Side-chain replacements in an antibody Fv against a Streptomycetaceae DUF1876 protein

A glutamate ringed by heavy-chain side chains is the most distinctive residue of this site on the target, a DUF1876 domain-containing protein from Streptomycetaceae. It sits on a strand, while the light chain reaches a neighbouring loop and helix. All structures and outcomes here are computed predictions rather than measurements, and real binding may differ.

Target: MTSPTIPAPLQAKRWSLTIDLFEEGDDTRAHAVLETAERTLEGNGSSHRNPHDLAIADIGDEYAAGRALIELGRQLLRAGMVDAAAEEDGRFG

Starting Fv: VH: QVQLVQSGAEVKKPGSSVKVSCKASGGTFSDYVIHWVRQAPGQGLEWIGRINPKFGTINYNQKFKGRATITADKSTSTAYMELSSLRSEDTAVYYCARKSRFSYEGLDYWGQGTLVTVSS VL: QIQLTQSPSSLSASVGDRVTITCSASSSVLYLYWYQQKPGKAPKAWIYYASNLASGVPSRFSGSGSGTDYTLTISSLQPEDFATYYCQQGLKYPWTFGGGTKVEIK

This is the structural model for those sequences.
């Protein structure tokens, strides 16, 4: 006696990312915060407007935000490597 | 400036529940995450959990999952922590504390604390 | 979960002394914080990311370390530094604190 096979639902996770930008004169700072089920990670970036750059308000934003996201990505990879190392140590308990 | 004002001290019997409130003023409530931390008399600090009102995400210390319920009411800028099935070991000062989206400094603002005493 | 062990649990020192407090994590952490707590008061943010002073913290305080081993140092102890100091990891839920180090002034 068999029931119809119902496929397993898709396994999905949602993470949340916020980027905040702070501008003062020719300097822009960005702060990225990533929330996962297990942790909060942060990345920071900055930019300084070169006198040869066009005086466009948003050029500094993209550079600072881009750098913050790259740093956050490195933190995310490092957190994964720390978790993997801790799991290996626990195996030999 | 930013302030976190908690509800007053409570005396409870074992097996009952307590609900502690934490009213935030100053700044925008959804701009920070509310954490709950307790401290038994003469003891260290113990993290209970957190709520992010912006995303509605909640995380608990597994030690308290099933007994602790953390909520927030954006319209009153108030967070709540309810602890059920109280035991004498739950006697502690319960703190709410803020992690700002804009600050790197960890838990940078703390409420004054709420003493919860569990005795028969 | 990540356990943090602080040492010593208490110490007594004279004004002007150099004081060092240690915090050892059971596994590597990326985010290590320190808090100062005075009797009857809530903790205050003190040091973030192992080595950065929070707003208003005197420059006689410093933090160092990486991986699993961290220190808080007071270069010249002052009477207002009487307090308990806690380390905290912010890498993985549950966030955890060290057991605290009580600093008493002789």

Binder residues carry H: or L: for the heavy or light chain, and target residues have no prefix. Numbering is sequential along each chain.

The first candidate is L:Y93F in CDR-L3, where the tyrosine lies against Ala37, Glu38 and Arg39 and hydrogen-bonds to Thr40. Predicted affinity decreases, and no reliable complex emerges. Losing the hydroxyl that reaches Thr40 may matter in this background.

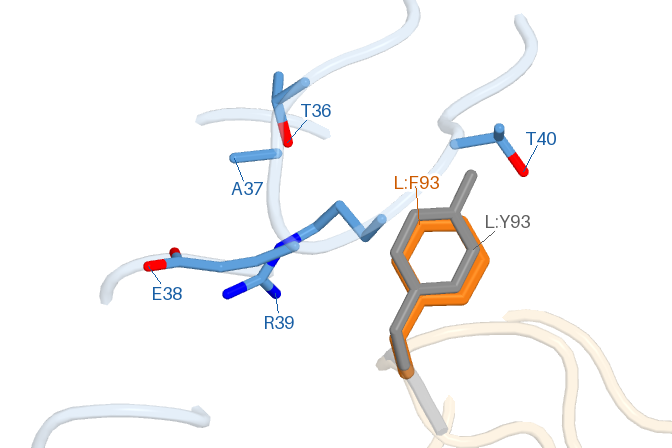
L:Y93F beside Ala37 to Thr40, with the old side chain gray, the new one orange and target residues blue. Only one of the repeated predictions is pictured each time, with dashes for its possible hydrogen bonds; some don't hold up in repeat predictions, and the text doesn't count them.

Next, L:Y93E changes the same tyrosine, while H:F102N replaces a CDR-H3 ring resting on Asp20 and Phe22. Predicted binding is greatly reduced, and the docking is uncertain. A carboxylate near Glu38 could be repelled, though either replacement may be responsible.

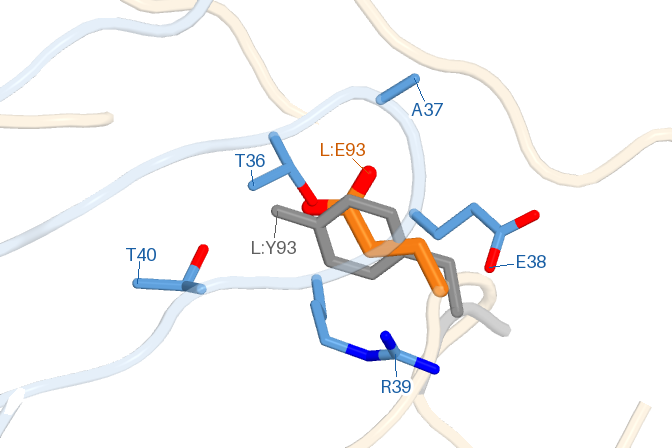
L:Y93E beside Glu38, Arg39 and Thr40.

L:Y93F returns with L:S28I and L:L91F. The CDR-L1 serine touches Val82, and the CDR-L3 leucine bonds to Arg39 through its own backbone. Predicted affinity increases, making this the best design so far. L:Ile28 still meets Val82, L:Phe93 keeps its loop packing, and L:Phe91 adds packing against Arg39, Leu41, Ala79 and Val82. Covering that largely nonpolar patch plausibly outweighs the lost Thr40 bond, although the contributions are not separated.

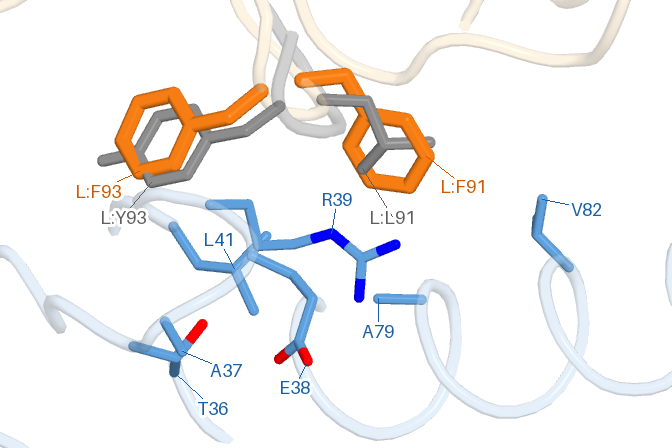
L:Y93F and L:L91F with Glu38, Arg39, Leu41, Ala79 and Val82.

On this new base come H:F102P, H:Y104S and L:I28S. The phenylalanine touches Phe22, the isoleucine touches Val82, and the tyrosine bonds to Arg29 while lying over His31 and Asn44. Predicted binding is essentially unchanged, so none is kept. The Phe22 and Val82 contacts persist, H:Ser104 hydrogen-bonds to His31 and Asn44, and L:Tyr49 also bonds to Asn44. Polar contacts may offset the missing rings.

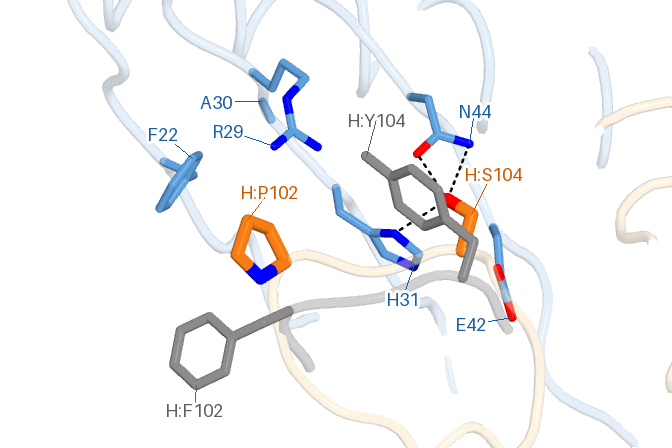
H:Y104S and H:F102P with Phe22, Arg29, His31 and Asn44.

Another candidate combines H:T57H, L:Y31V and L:F91L. The threonine bonds to Glu35, the ringed glutamate; the tyrosine meets Leu41 and the Glu42 backbone; the phenylalanine covers the nonpolar patch. The combination underperforms in silico. H:His57 keeps the Glu35 bond, but L:Val31 makes no lasting contact and L:Leu91 leaves the patch, a likely cost.

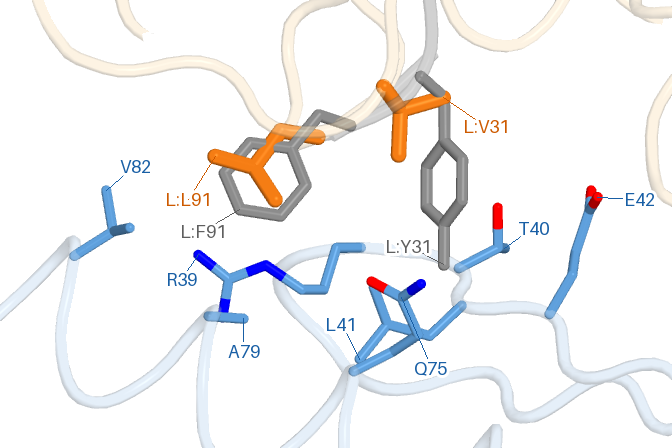
L:F91L and L:Y31V with Arg39, Leu41, Glu42, Ala79 and Val82.

H:F102L alone changes the ring that touches Phe22. Predicted affinity stays about level, and phenylalanine is retained. Leucine reaches Phe22 too, suggesting that this contact does not require an aromatic partner.

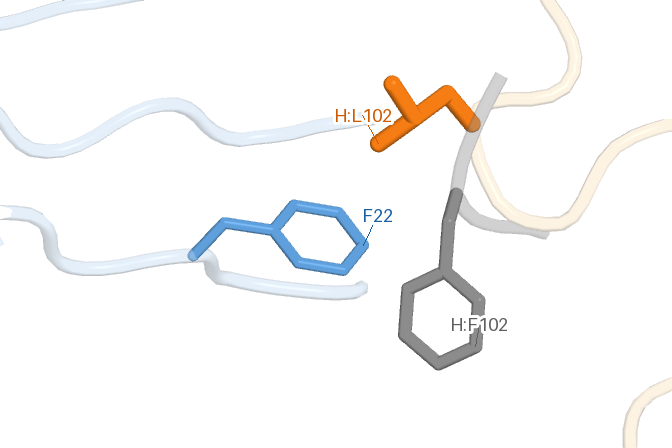
H:F102L beside Phe22.

L:Y31N replaces the CDR-L1 tyrosine that leans on Leu41 and bonds to the Glu42 backbone. Predicted binding is improved, and the replacement is carried forward. Local contacts do not explain it: the asparagine holds nothing steadily, and L:Phe91 loses Leu41. However, H:Arg101 gains a hydrogen bond to Thr18, as does the H:Ser103 backbone to His31, so the Fv may settle differently.

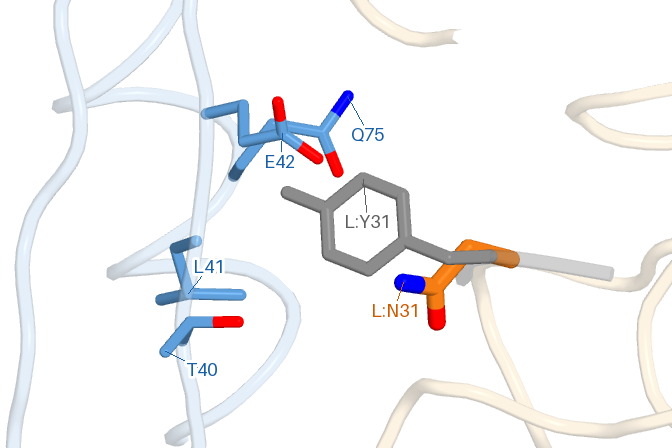
L:Y31N near Thr40, Leu41, Glu42 and Gln75.

H:R50L, H:F102Y and H:Y104V follow. The arginine forms a salt bridge with Glu35, the phenylalanine lies on Asp20 and Phe22, and the tyrosine now spans His31 and Glu42 to Asn44. Predicted affinity decreases sharply, leaving no dependable pose. Since both CDR-H3 positions tolerated other changes, the lost salt bridge is the leading suspect, though it is not tested alone.

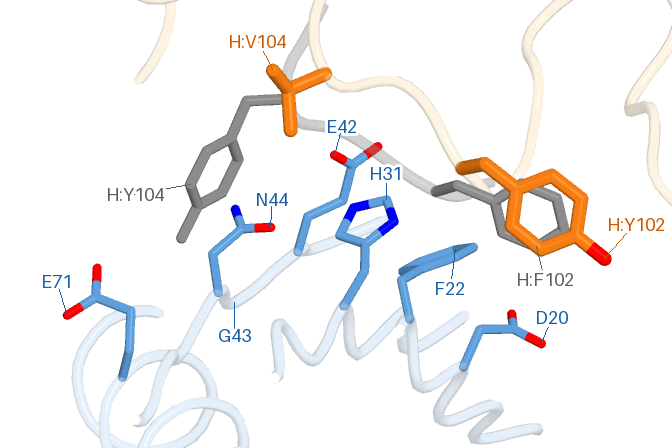
H:Y104V and H:F102Y with Asp20, Phe22, His31 and Asn44.

H:T57Y and L:F91M alter the threonine bonded to Glu35 and the ring on Arg39, Ala79 and Val82. This pair underperforms badly in silico and cannot be placed with confidence. Tyrosine might crowd Glu35, or flexible methionine might cover the patch poorly.

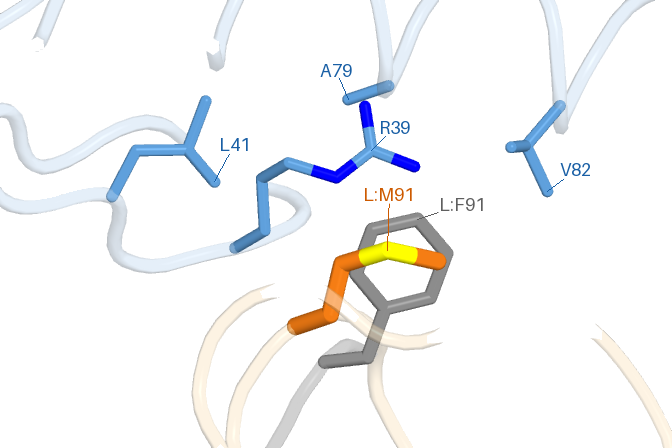
L:F91M with Arg39, Leu41, Ala79 and Val82.

The next candidate carries H:R101T, H:S103T and L:L30Y. The arginine engages Asp20 and Thr18, the serine backbone bonds to His31, and the leucine rests on Arg78. A large decrease in predicted affinity follows. Without a trustworthy pose the cause is unclear, but branched threonines could distort CDR-H3, or tyrosine could crowd the helix.

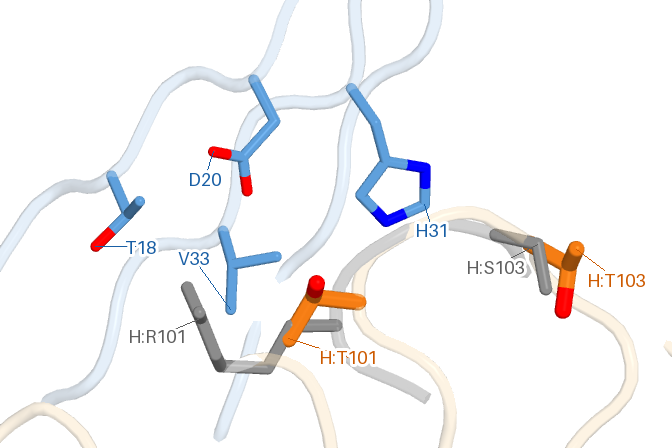
H:R101T and H:S103T with Thr18, Asp20, His31 and Val33.

H:R101Q changes the same partner of Asp20 and Thr18, while L:Y49R replaces a CDR-L2 tyrosine bonded to Glu42. Predicted binding is about the same, and neither is adopted. The glutamine only grazes Asp20, His31 and Val33, and the new arginine finds no stable partner. The contacts do not explain why these losses are tolerated.

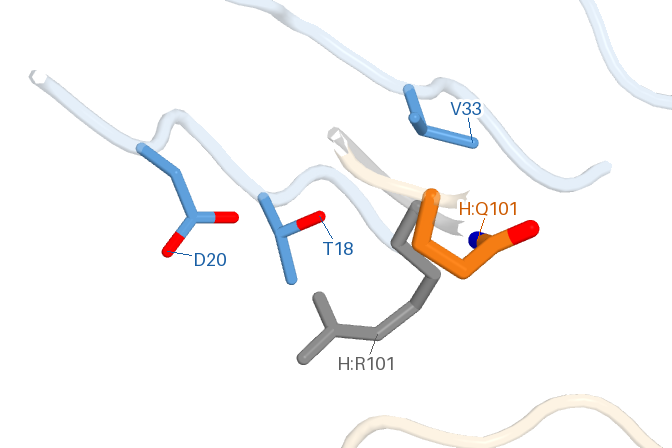
H:R101Q near Thr18, Asp20 and Val33.

L:F91Q puts an amide in place of the ring on Arg39, Ala79 and Val82. Predicted binding is strongly reduced. The residue now makes a backbone-to-backbone bond with Thr40, but its former packing disappears, as do CDR-H3 hydrogen bonds to Thr18, Arg29 and His31. This single replacement suggests that the ring helps seat the whole Fv.

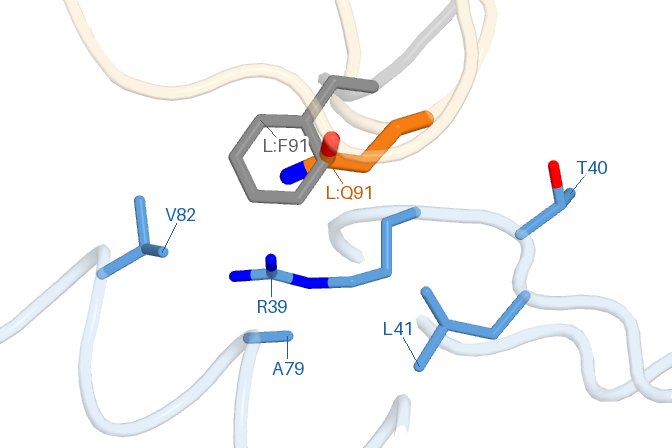
L:F91Q with Arg39, Thr40, Ala79 and Val82.

L:F91E changes that ring again, joined by L:Y49L at the tyrosine bonded to Glu42 and L:G90R at a glycine that skims Thr40. The candidate falls far behind in silico, with no convincing complex. Charge on the nonpolar patch and bulk in place of glycine are both plausible causes.

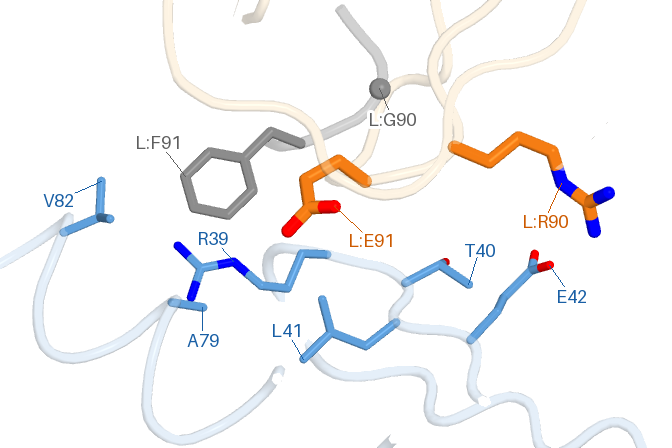
L:F91E and L:G90R with Arg39, Thr40, Ala79 and Val82.

H:K54F and L:N31Q replace a CDR-H2 lysine that only brushes Thr18 and an asparagine with no steady partner. Predicted affinity increases, and both join the best design so far. H:Phe54 settles on Thr18, neighbouring H:Phe55 gains Leu17, and L:Gln31 hydrogen-bonds to the Thr40 backbone. Added packing on the strand, the longer reach of glutamine, or both could account for it.

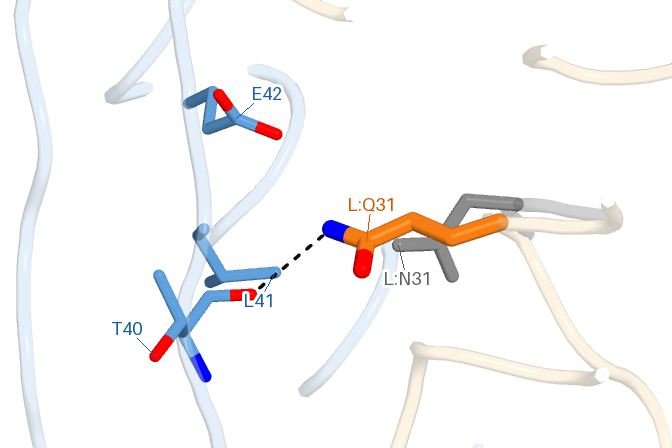
L:N31Q beside Thr40, Leu41 and Glu42.

H:R101L and L:F91L replace the arginine paired with Asp20 and the ring over Arg39, Ala79 and Val82. Predicted affinity decreases steeply, and the pose is unresolved. Leucine failed to cover this patch before, and a nonpolar neighbour for Asp20 may add to the cost.

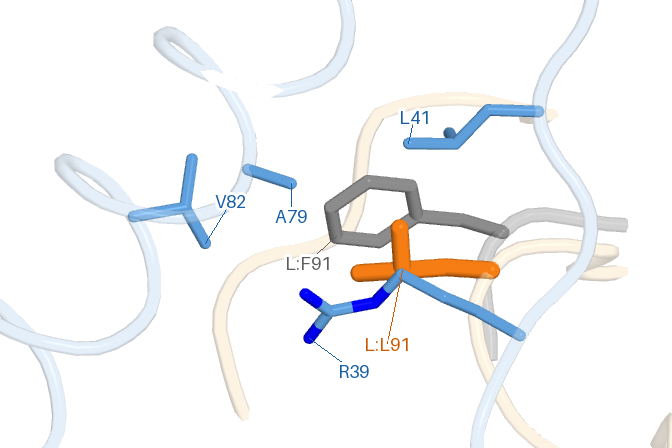
L:F91L with Arg39, Leu41, Ala79 and Val82.

The best design overall carries H:K54F, L:S28I, L:Y31Q, L:L91F and L:Y93F. It far outperforms the start in silico, with a confidently modelled interface.

Final Fv: VH: QVQLVQSGAEVKKPGSSVKVSCKASGGTFSDYVIHWVRQAPGQGLEWIGRINPFFGTINYNQKFKGRATITADKSTSTAYMELSSLRSEDTAVYYCARKSRFSYEGLDYWGQGTLVTVSS VL: QIQLTQSPSSLSASVGDRVTITCSASSIVLQLYWYQQKPGKAPKAWIYYASNLASGVPSRFSGSGSGTDYTLTISSLQPEDFATYYCQQGFKFPWTFGGGTKVEIK

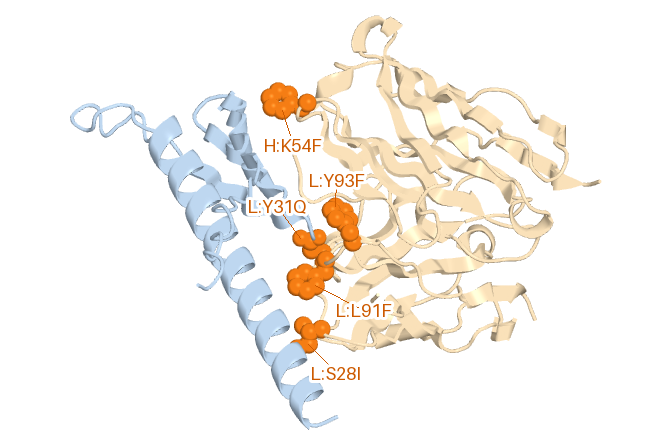
The final complex, with the target pale blue, the binder pale orange and side chains that differ from the start as orange spheres.

The predictions most clearly favor L:Phe91 against Arg39, Ala79 and Val82. Every candidate replacing it fares worse, although only glutamine is tested alone. They also favor an amide side chain, as in L:Gln31, over tyrosine there. H:Phe54, L:Ile28 and L:Phe93 supply packing in the favored design, but none is shown to help by itself.

The favored design also gives the target's acids complementary partners: H:Arg50, H:Asn52 and H:Thr57 around Glu35, H:Lys99 and L:Tyr49 at Glu42, and H:Arg101 at Asp20. There is some latitude at H:Arg101, H:Phe102, H:Tyr104 and L:Tyr49. The predictions argue against polar side chains on the helix patch and, less certainly, against an acid beside Glu38 or leucine in place of the salt-bridging arginines.